# A nanobody against TFB5

The site on TFB5, a small subunit of the general transcription and DNA repair factor IIH, here from Sordariomycetes, posed a mixed chemical problem. It presented a strand edge with backbone groups available for hydrogen bonding, beside helices where hydrophobic and charged side chains lay close together. Outcomes came from comparing modelled complexes, so neither they nor the structures were measured.

Target sequence: MPRAIRGVLIECDPSIKSIIVNIDSKNHDYIIEDLDEERVVVKENMVALLKQKLEDRLKENLPPAQNQAPSEDEKDKNPTASQTQASPSPSP

Starting nanobody: QVQLQESGGGLVQPGGSLRLSCAASGDTFNIIEEGWYRQSPGKQRELVATIALYGIIIHVYSVKGRFTISRENAKNAWYLQMNSLKPEDTGVYYCHAADRNYRESWGQGTQVTVSS

Co-folded model of the target and the binder:
């Protein structure tokens, strides 16, 4: 096995580790190697997205900092009414 | 605005140890991630270690078992204990903070040189 040269090591509580494994279980896009209950090696280029998804999962279990029980426009994920089309193609 | 001040860099022999310190001042209540990056000449600045929300610690694999990041909340300070230093660890080390509004703050950098 390669030495996970392009990976980063994440250390966390087992409960957080379980969430990371769950996020990864869909397509296996994040984890290079599962070391133990508190440690996992993930692809360096996926760390930012993993942190974002982890935060979303943890906010569901904590009081939200915003009204994201998406009471406003939960049909899309952008604050604008439509997804990013508010920034149309830069073909001016 | 957050100001970051580093200390603890220097010259050390291979196998030696250094402890870097970062002190934060200013608008520190909004800091949610604290970390260390490094840059060697001719290379991009890269993550060394960070403490993120919920106590998550992330570090580049090459420092596994050698570097330890820690935080002292009462002082708005965080530390990088570097053990078993190698010449490849040579570079400018920057402390880094990110706030809940996605704004980043950087220190001025401290030189770490590992040379026999």
């Amino acid at each position: 096995m390669p030495r996970a040269i392009r990976g980063v090591l994440i250390e966390c509580d087992p409960s957080i580790k379980s969430i990371i494994v769950n996020i990864d279980s869909k397509n296996h896009d994040y984890i290079i190697e599962d070391l133990d209950e508190e440690r996992v090696v993930v692809k360096e280029n996926m760390v930012a997205l993993l942190k974002q998804k982890l935060e979303d999962r943890l906010k569901e279990n904590l009081p939200p900092a915003q009204n994201q029980a998406p009471s406003e426009d939960e049909k899309d994920k952008n604050p604008t009414a439509s997804q990013t089309q508010a920034s149309p193609s830069p073909s001016p | 605005q957050v100001q970051l001040q580093e200390s603890g860099g220097g010259l050390v022999q291979p196998g030696g140890s250094l402890r870097l310190s970062c002190a934060a001042s200013g608008d520190t209540f909004n800091i949610i991630e604290e970390g260390w990056y490094r840059q060697s000449p001719g290379k991009q600045r890269e993550l060394v270690a960070t403490i993120a929300l919920y106590g998550i610690i992330i570090h580049v694999y090459s420092v596994k078992g050698r570097f330890t990041i820690s935080r002292e909340n009462a002082k708005n300070a965080w530390y990088l204990q570097m053990n078993s230093l190698k010449p490849e660890d040579t570079g400018v080390y920057y402390c880094h903070a990110a706030d809940r509004n996605y704004r980043e703050s950087w220190g001025q950098g401290t030189q770490v040189t590992v040379s026999s």

Numbering ran sequentially along each chain, without an antibody scheme. Every edit was to the binder, and each candidate was compared with the template, the best design up to that point.

## CDR2 and its neighbours

The first candidate combined E33Y in CDR1 with Y54I and I57E in CDR2. Binder E33 had formed a salt bridge with target K51, Y54 had rested against target L58 and L62, and I57 had made a backbone hydrogen bond to target E11. Predicted binding was greatly reduced. No reliable pose emerged, though losing the salt bridge and placing an acid near E11 were both plausible costs.

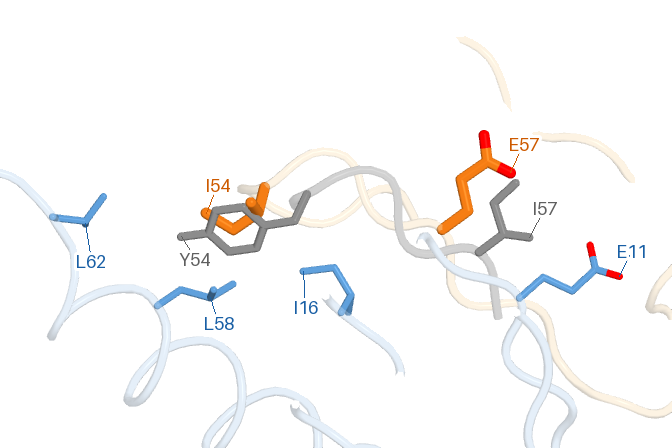
Y54I and I57E near target E11, I16, L58 and L62, with old side chains gray, new ones orange and target residues blue. The close-ups each come from a single predicted structure, whose polar contacts are dashed; the text follows the consensus of the predictions, so the two can differ.

L53M and Y54R replaced a leucine that grazed target E55 and the tyrosine on target L58 and L62. Predicted binding was essentially unchanged. Methionine also only grazed E55, while arginine kept the contact with target L58, probably through its hydrocarbon stem.

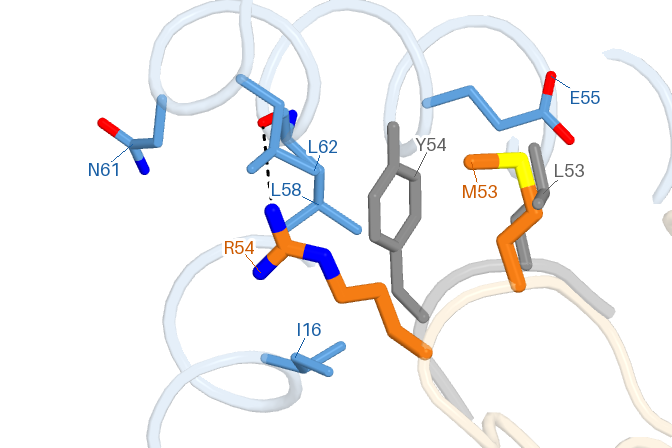
Y54R and L53M near target I16, E55, L58 and L62.

L53P changed the same peripheral leucine, while I58L altered a residue lying against target V8, I10 and K51. The predicted effect was positive, and this became the template. Proline made no lasting contact, and the new leucine kept V8 and I10. Framework L47 gained packing with target V8, and Y61 with target G7. A stiffer loop or a better-fitting side chain may have seated the binder more closely, but the edits were not separated.

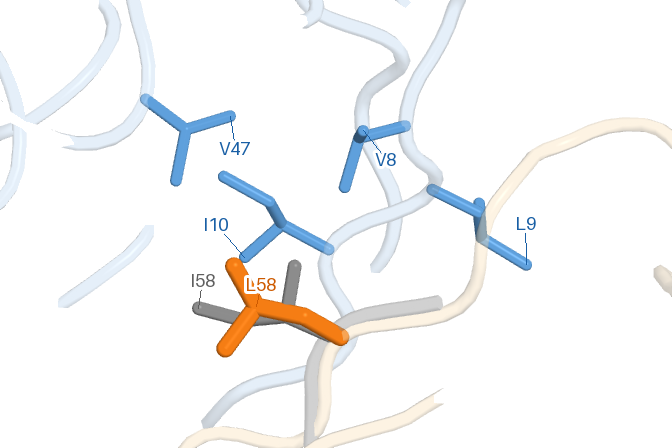
I58L beside target V8, L9, I10 and V47.

I31L in CDR1 and A52P in CDR2 changed two residues without persistent target contacts. The pair was predicted to weaken binding severely. L31 still made none, while P52 reached target K51. That contact did not explain the loss; a second proline beside P53 may have strained the loop.

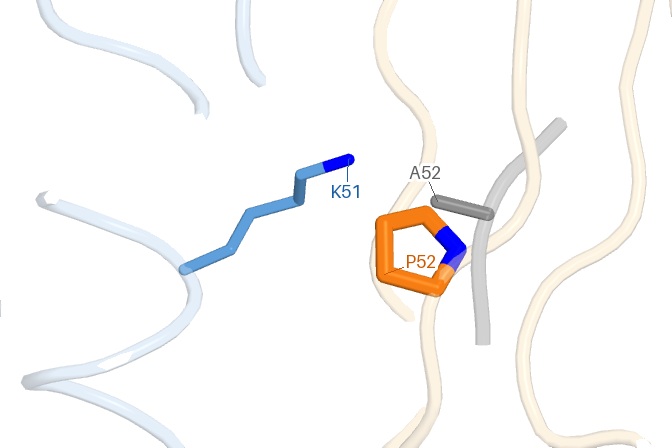
A52P beside target K51.

Y54D and I56R put charges where the binder had touched target L58 and I16, respectively. The predicted effect was strongly negative, and the model could not place the binder with confidence. Both charges probably suited these hydrophobic partners poorly.

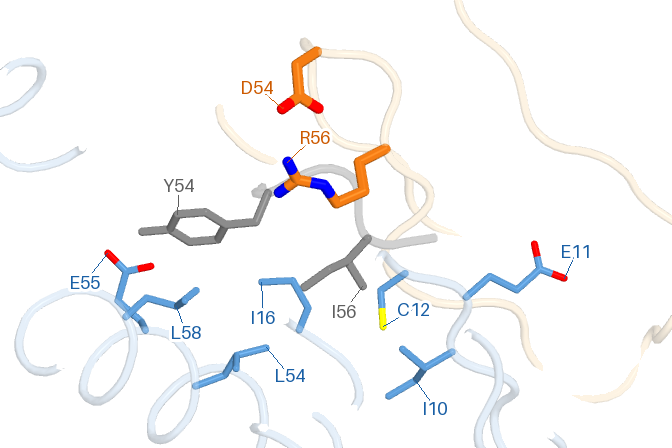
I56R and Y54D, laid onto the template's pose, near target I16, L54 and L58.

## The strand edge and adjoining helix

I57Y, L58D and H59I spanned the segment paired with the target's strand. Binder I57 and H59 had made backbone hydrogen bonds to target E11 and L9, and binder L58 had covered target V8 and I10. Predicted binding fell sharply. In a shifted pose, both backbone bonds survived and I59 packed against L9. D58 kept V8 and formed a salt bridge with target K51, but lost I10. The new ion pair may not have repaid the cost of an acid on a hydrophobic patch.

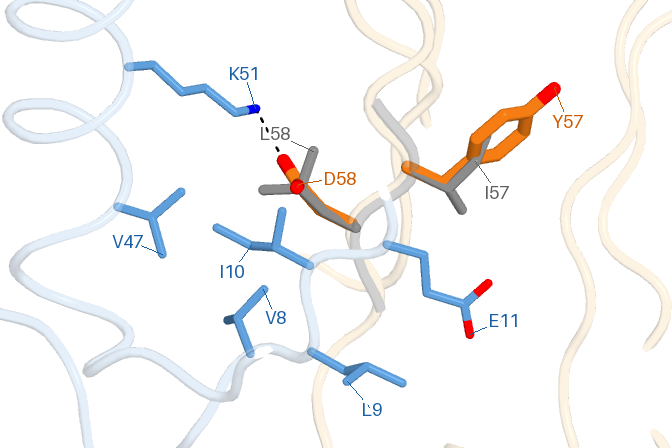
L58D and I57Y near target V8, I10, E11 and K51.

H59F alone replaced the histidine whose backbone bonded to target L9. Predicted binding was improved, and the edit joined the template. Phenylalanine retained the bond and packed against target L9 and E11. Its nonpolar ring probably covered the leucine and the glutamate's stem better than histidine had.

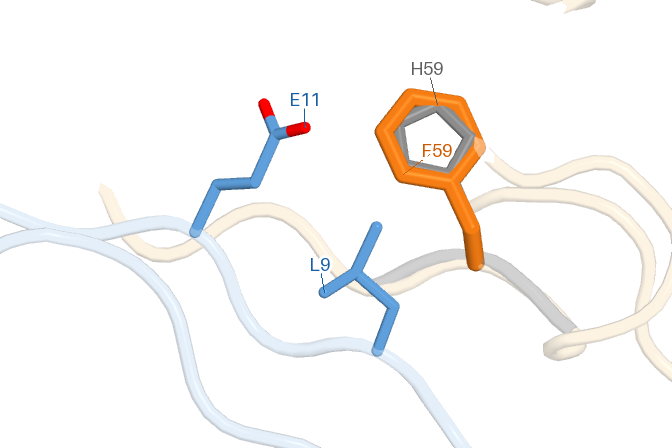
H59F against target L9 and E11.

The next candidate carried Y54L, I57R and, in CDR3, Y102D. Binder Y54 had touched target L58, I57 had bonded to the backbone of target E11, and Y102 had no regular partner. The predicted effect was neutral. Although the pose moved, both interactions persisted and D102 stayed uninvolved. Position 57 seemed to contribute mainly its backbone.

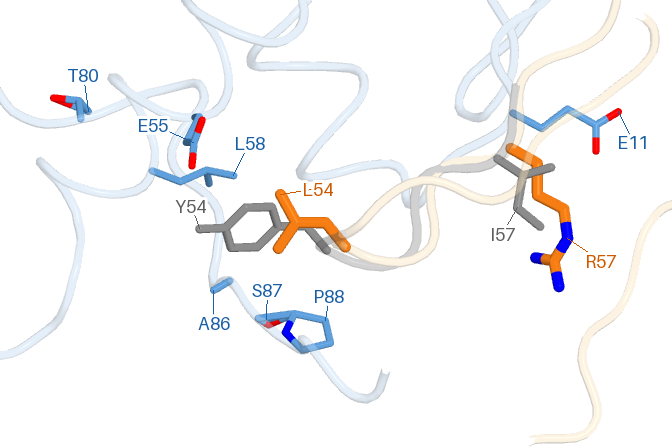
Y54L and I57R near target E11, E55 and L58.

Y54F, L58K and F59W altered the residues covering, in turn, target L58, target V8 and I10, and target L9 and E11. Together they were predicted to weaken binding greatly. No trustworthy pose was found. Lysine on the hydrophobic patch was a likely cause, though tryptophan's bulk could also have mattered.

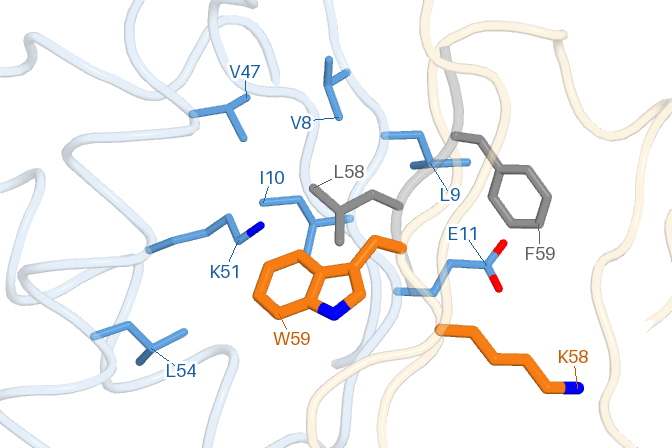
F59W and L58K, laid onto the template's pose, near target V8, L9, I10 and E11.

P53T, I56K and L58M replaced the proline, which had no consistent contact, the isoleucine on target I16 and L54, and the leucine on target V8 and I10. Predicted binding was much reduced, again with an uncertain pose. As with I56R, a charge faced hydrophobic helix residues, but the accompanying edits prevented a firm attribution.

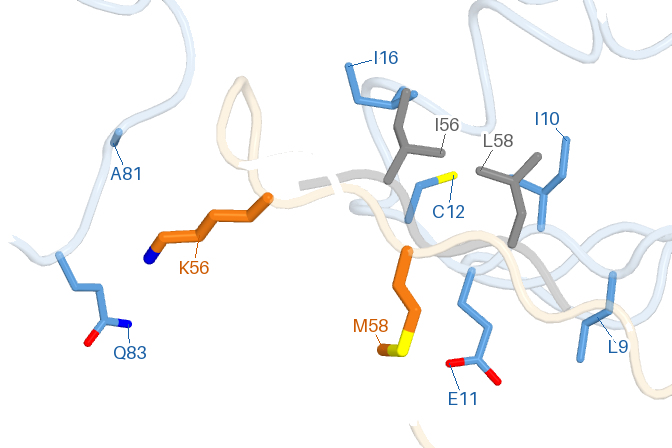
L58M and I56K, laid onto the template's pose, near target I10, C12 and I16.

Y54L and L58K revisited the contacts with target L58 and with target V8 and I10. The predicted effect was large and negative. The binder shifted: its L54 only brushed target I16, K58 made a backbone bond to target E11 instead of packing, and framework L47 left target V8. Since Y54L had been tolerated in an earlier combination, the lysine was the likelier cause.

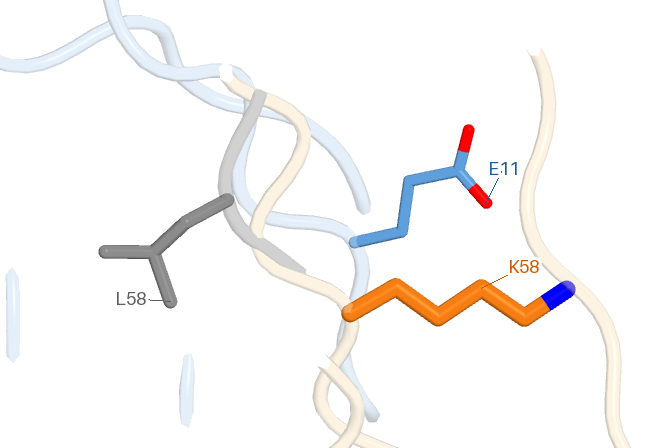
L58K beside target E11.

E33W and F59Y changed the salt-bridge partner of target K51 and the ring on target L9 and E11. Predicted binding dropped steeply. In an altered pose, tyrosine preserved phenylalanine's contacts, whereas tryptophan lay against K51 without pairing its charge. This suggested that the lost salt bridge mattered, although the added hydroxyl was not tested alone.

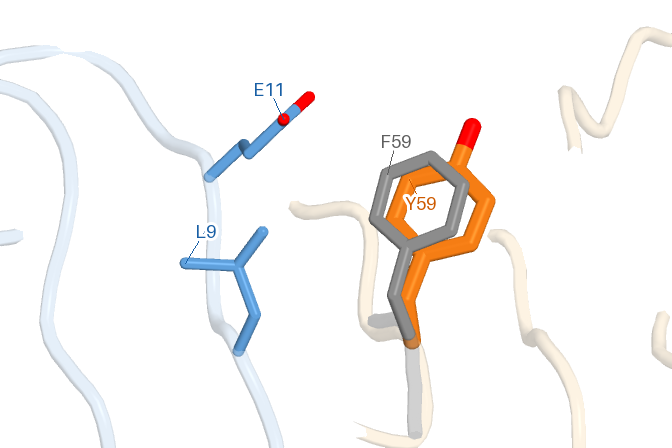
F59Y against target L9 and E11.

## The rim and the surface around target K51

Y54K was a single edit to the tyrosine on target L58. Predicted binding stayed about level. Lysine kept that contact, although the binder's own L58 lost touch with target I10. As with arginine, a long stem apparently supplied enough nonpolar surface.

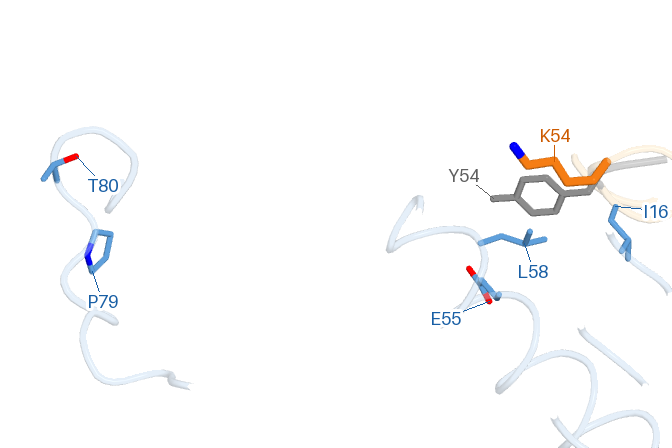
Y54K near target I16, E55 and L58.

I57V and Y102S shortened the residue bonded to the backbone of target E11 and a CDR3 residue with no stable contact. The predicted effect was negligible. The pose shifted, but valine kept the bond and serine found no steady partner, consistent with neither side chain contributing much.

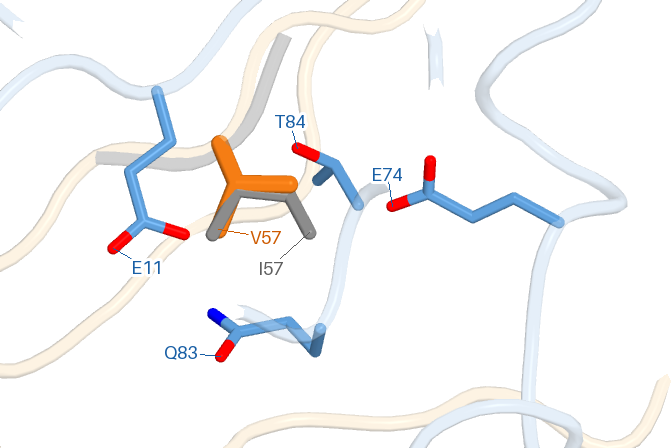
I57V near target E11.

I31L, A52L and A98V changed one residue in each CDR, none with a sustained target contact. The combination was predicted to strengthen binding and became the template. The pose adjusted and L52 packed against target K51, while L31 and V98 made no lasting contacts. Leucine may have covered the lysine's stem without proline's backbone restriction, though the gain belonged to the edits jointly. The presence of I31L here also pointed to A52P as the earlier liability.

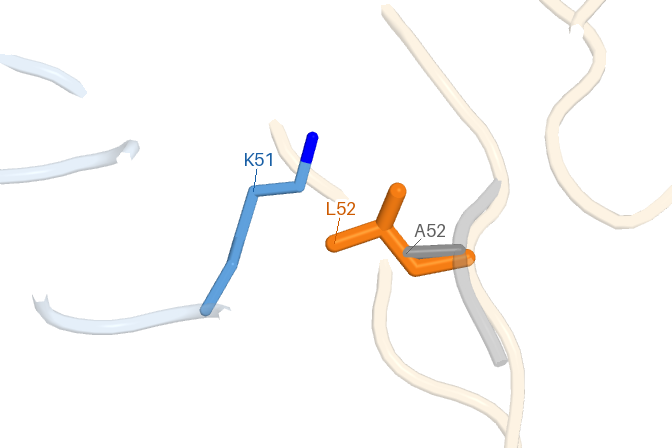
A52L against target K51.

Y54W enlarged the ring lying on target L58 and L62. Predicted binding was effectively unchanged. With a shift in pose, tryptophan touched target E55 and L58, apparently trading one peripheral contact for another, and the template kept tyrosine.

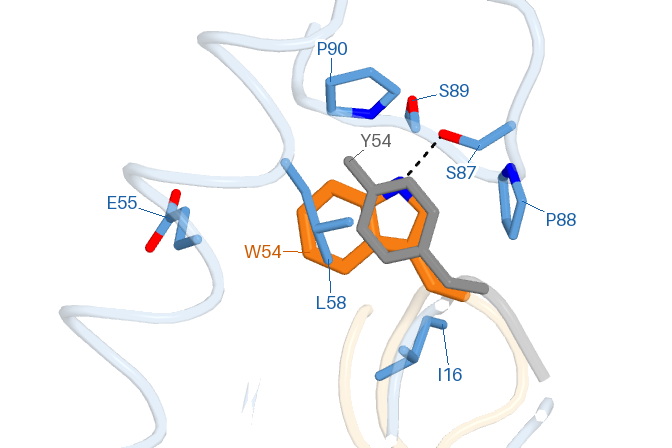
Y54W near target I16, E55 and L58.

## The whole interface

The best design carried I31L, A52L, L53P, I58L, H59F and A98V. Its predicted binding was greatly improved over the start, and its interface was modelled with confidence.

Final nanobody: QVQLQESGGGLVQPGGSLRLSCAASGDTFNLIEEGWYRQSPGKQRELVATILPYGIILFVYSVKGRFTISRENAKNAWYLQMNSLKPEDTGVYYCHAVDRNYRESWGQGTQVTVSS

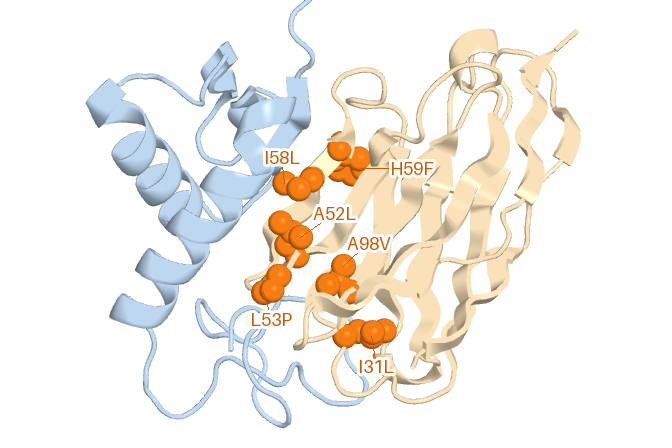
The final complex, with the target pale blue, the binder pale orange and side chains differing from the start as orange spheres.

The predictions favored a binder that paired with the target's strand, through backbone bonds from positions 57, 59 and 61 to target E11, L9 and G7, and covered the neighbouring hydrophobic surface. Phenylalanine at binder 59, over target L9 and E11, was the only gain traced to a single edit. The preferred design also had leucine at 58 on target V8 and I10, isoleucine at 56 on target I16, and both E33 and L52 meeting target K51. The framework contributed too, with L47 on target V8 and E46 in a salt bridge with target R6.

Binder position 54 accepted aromatic, aliphatic and long basic side chains, while 57 tolerated valine or arginine. The predictions argued against charges at 56 or 58, proline at 52 and aromatic replacements for E33, although each of these was seen only alongside other edits.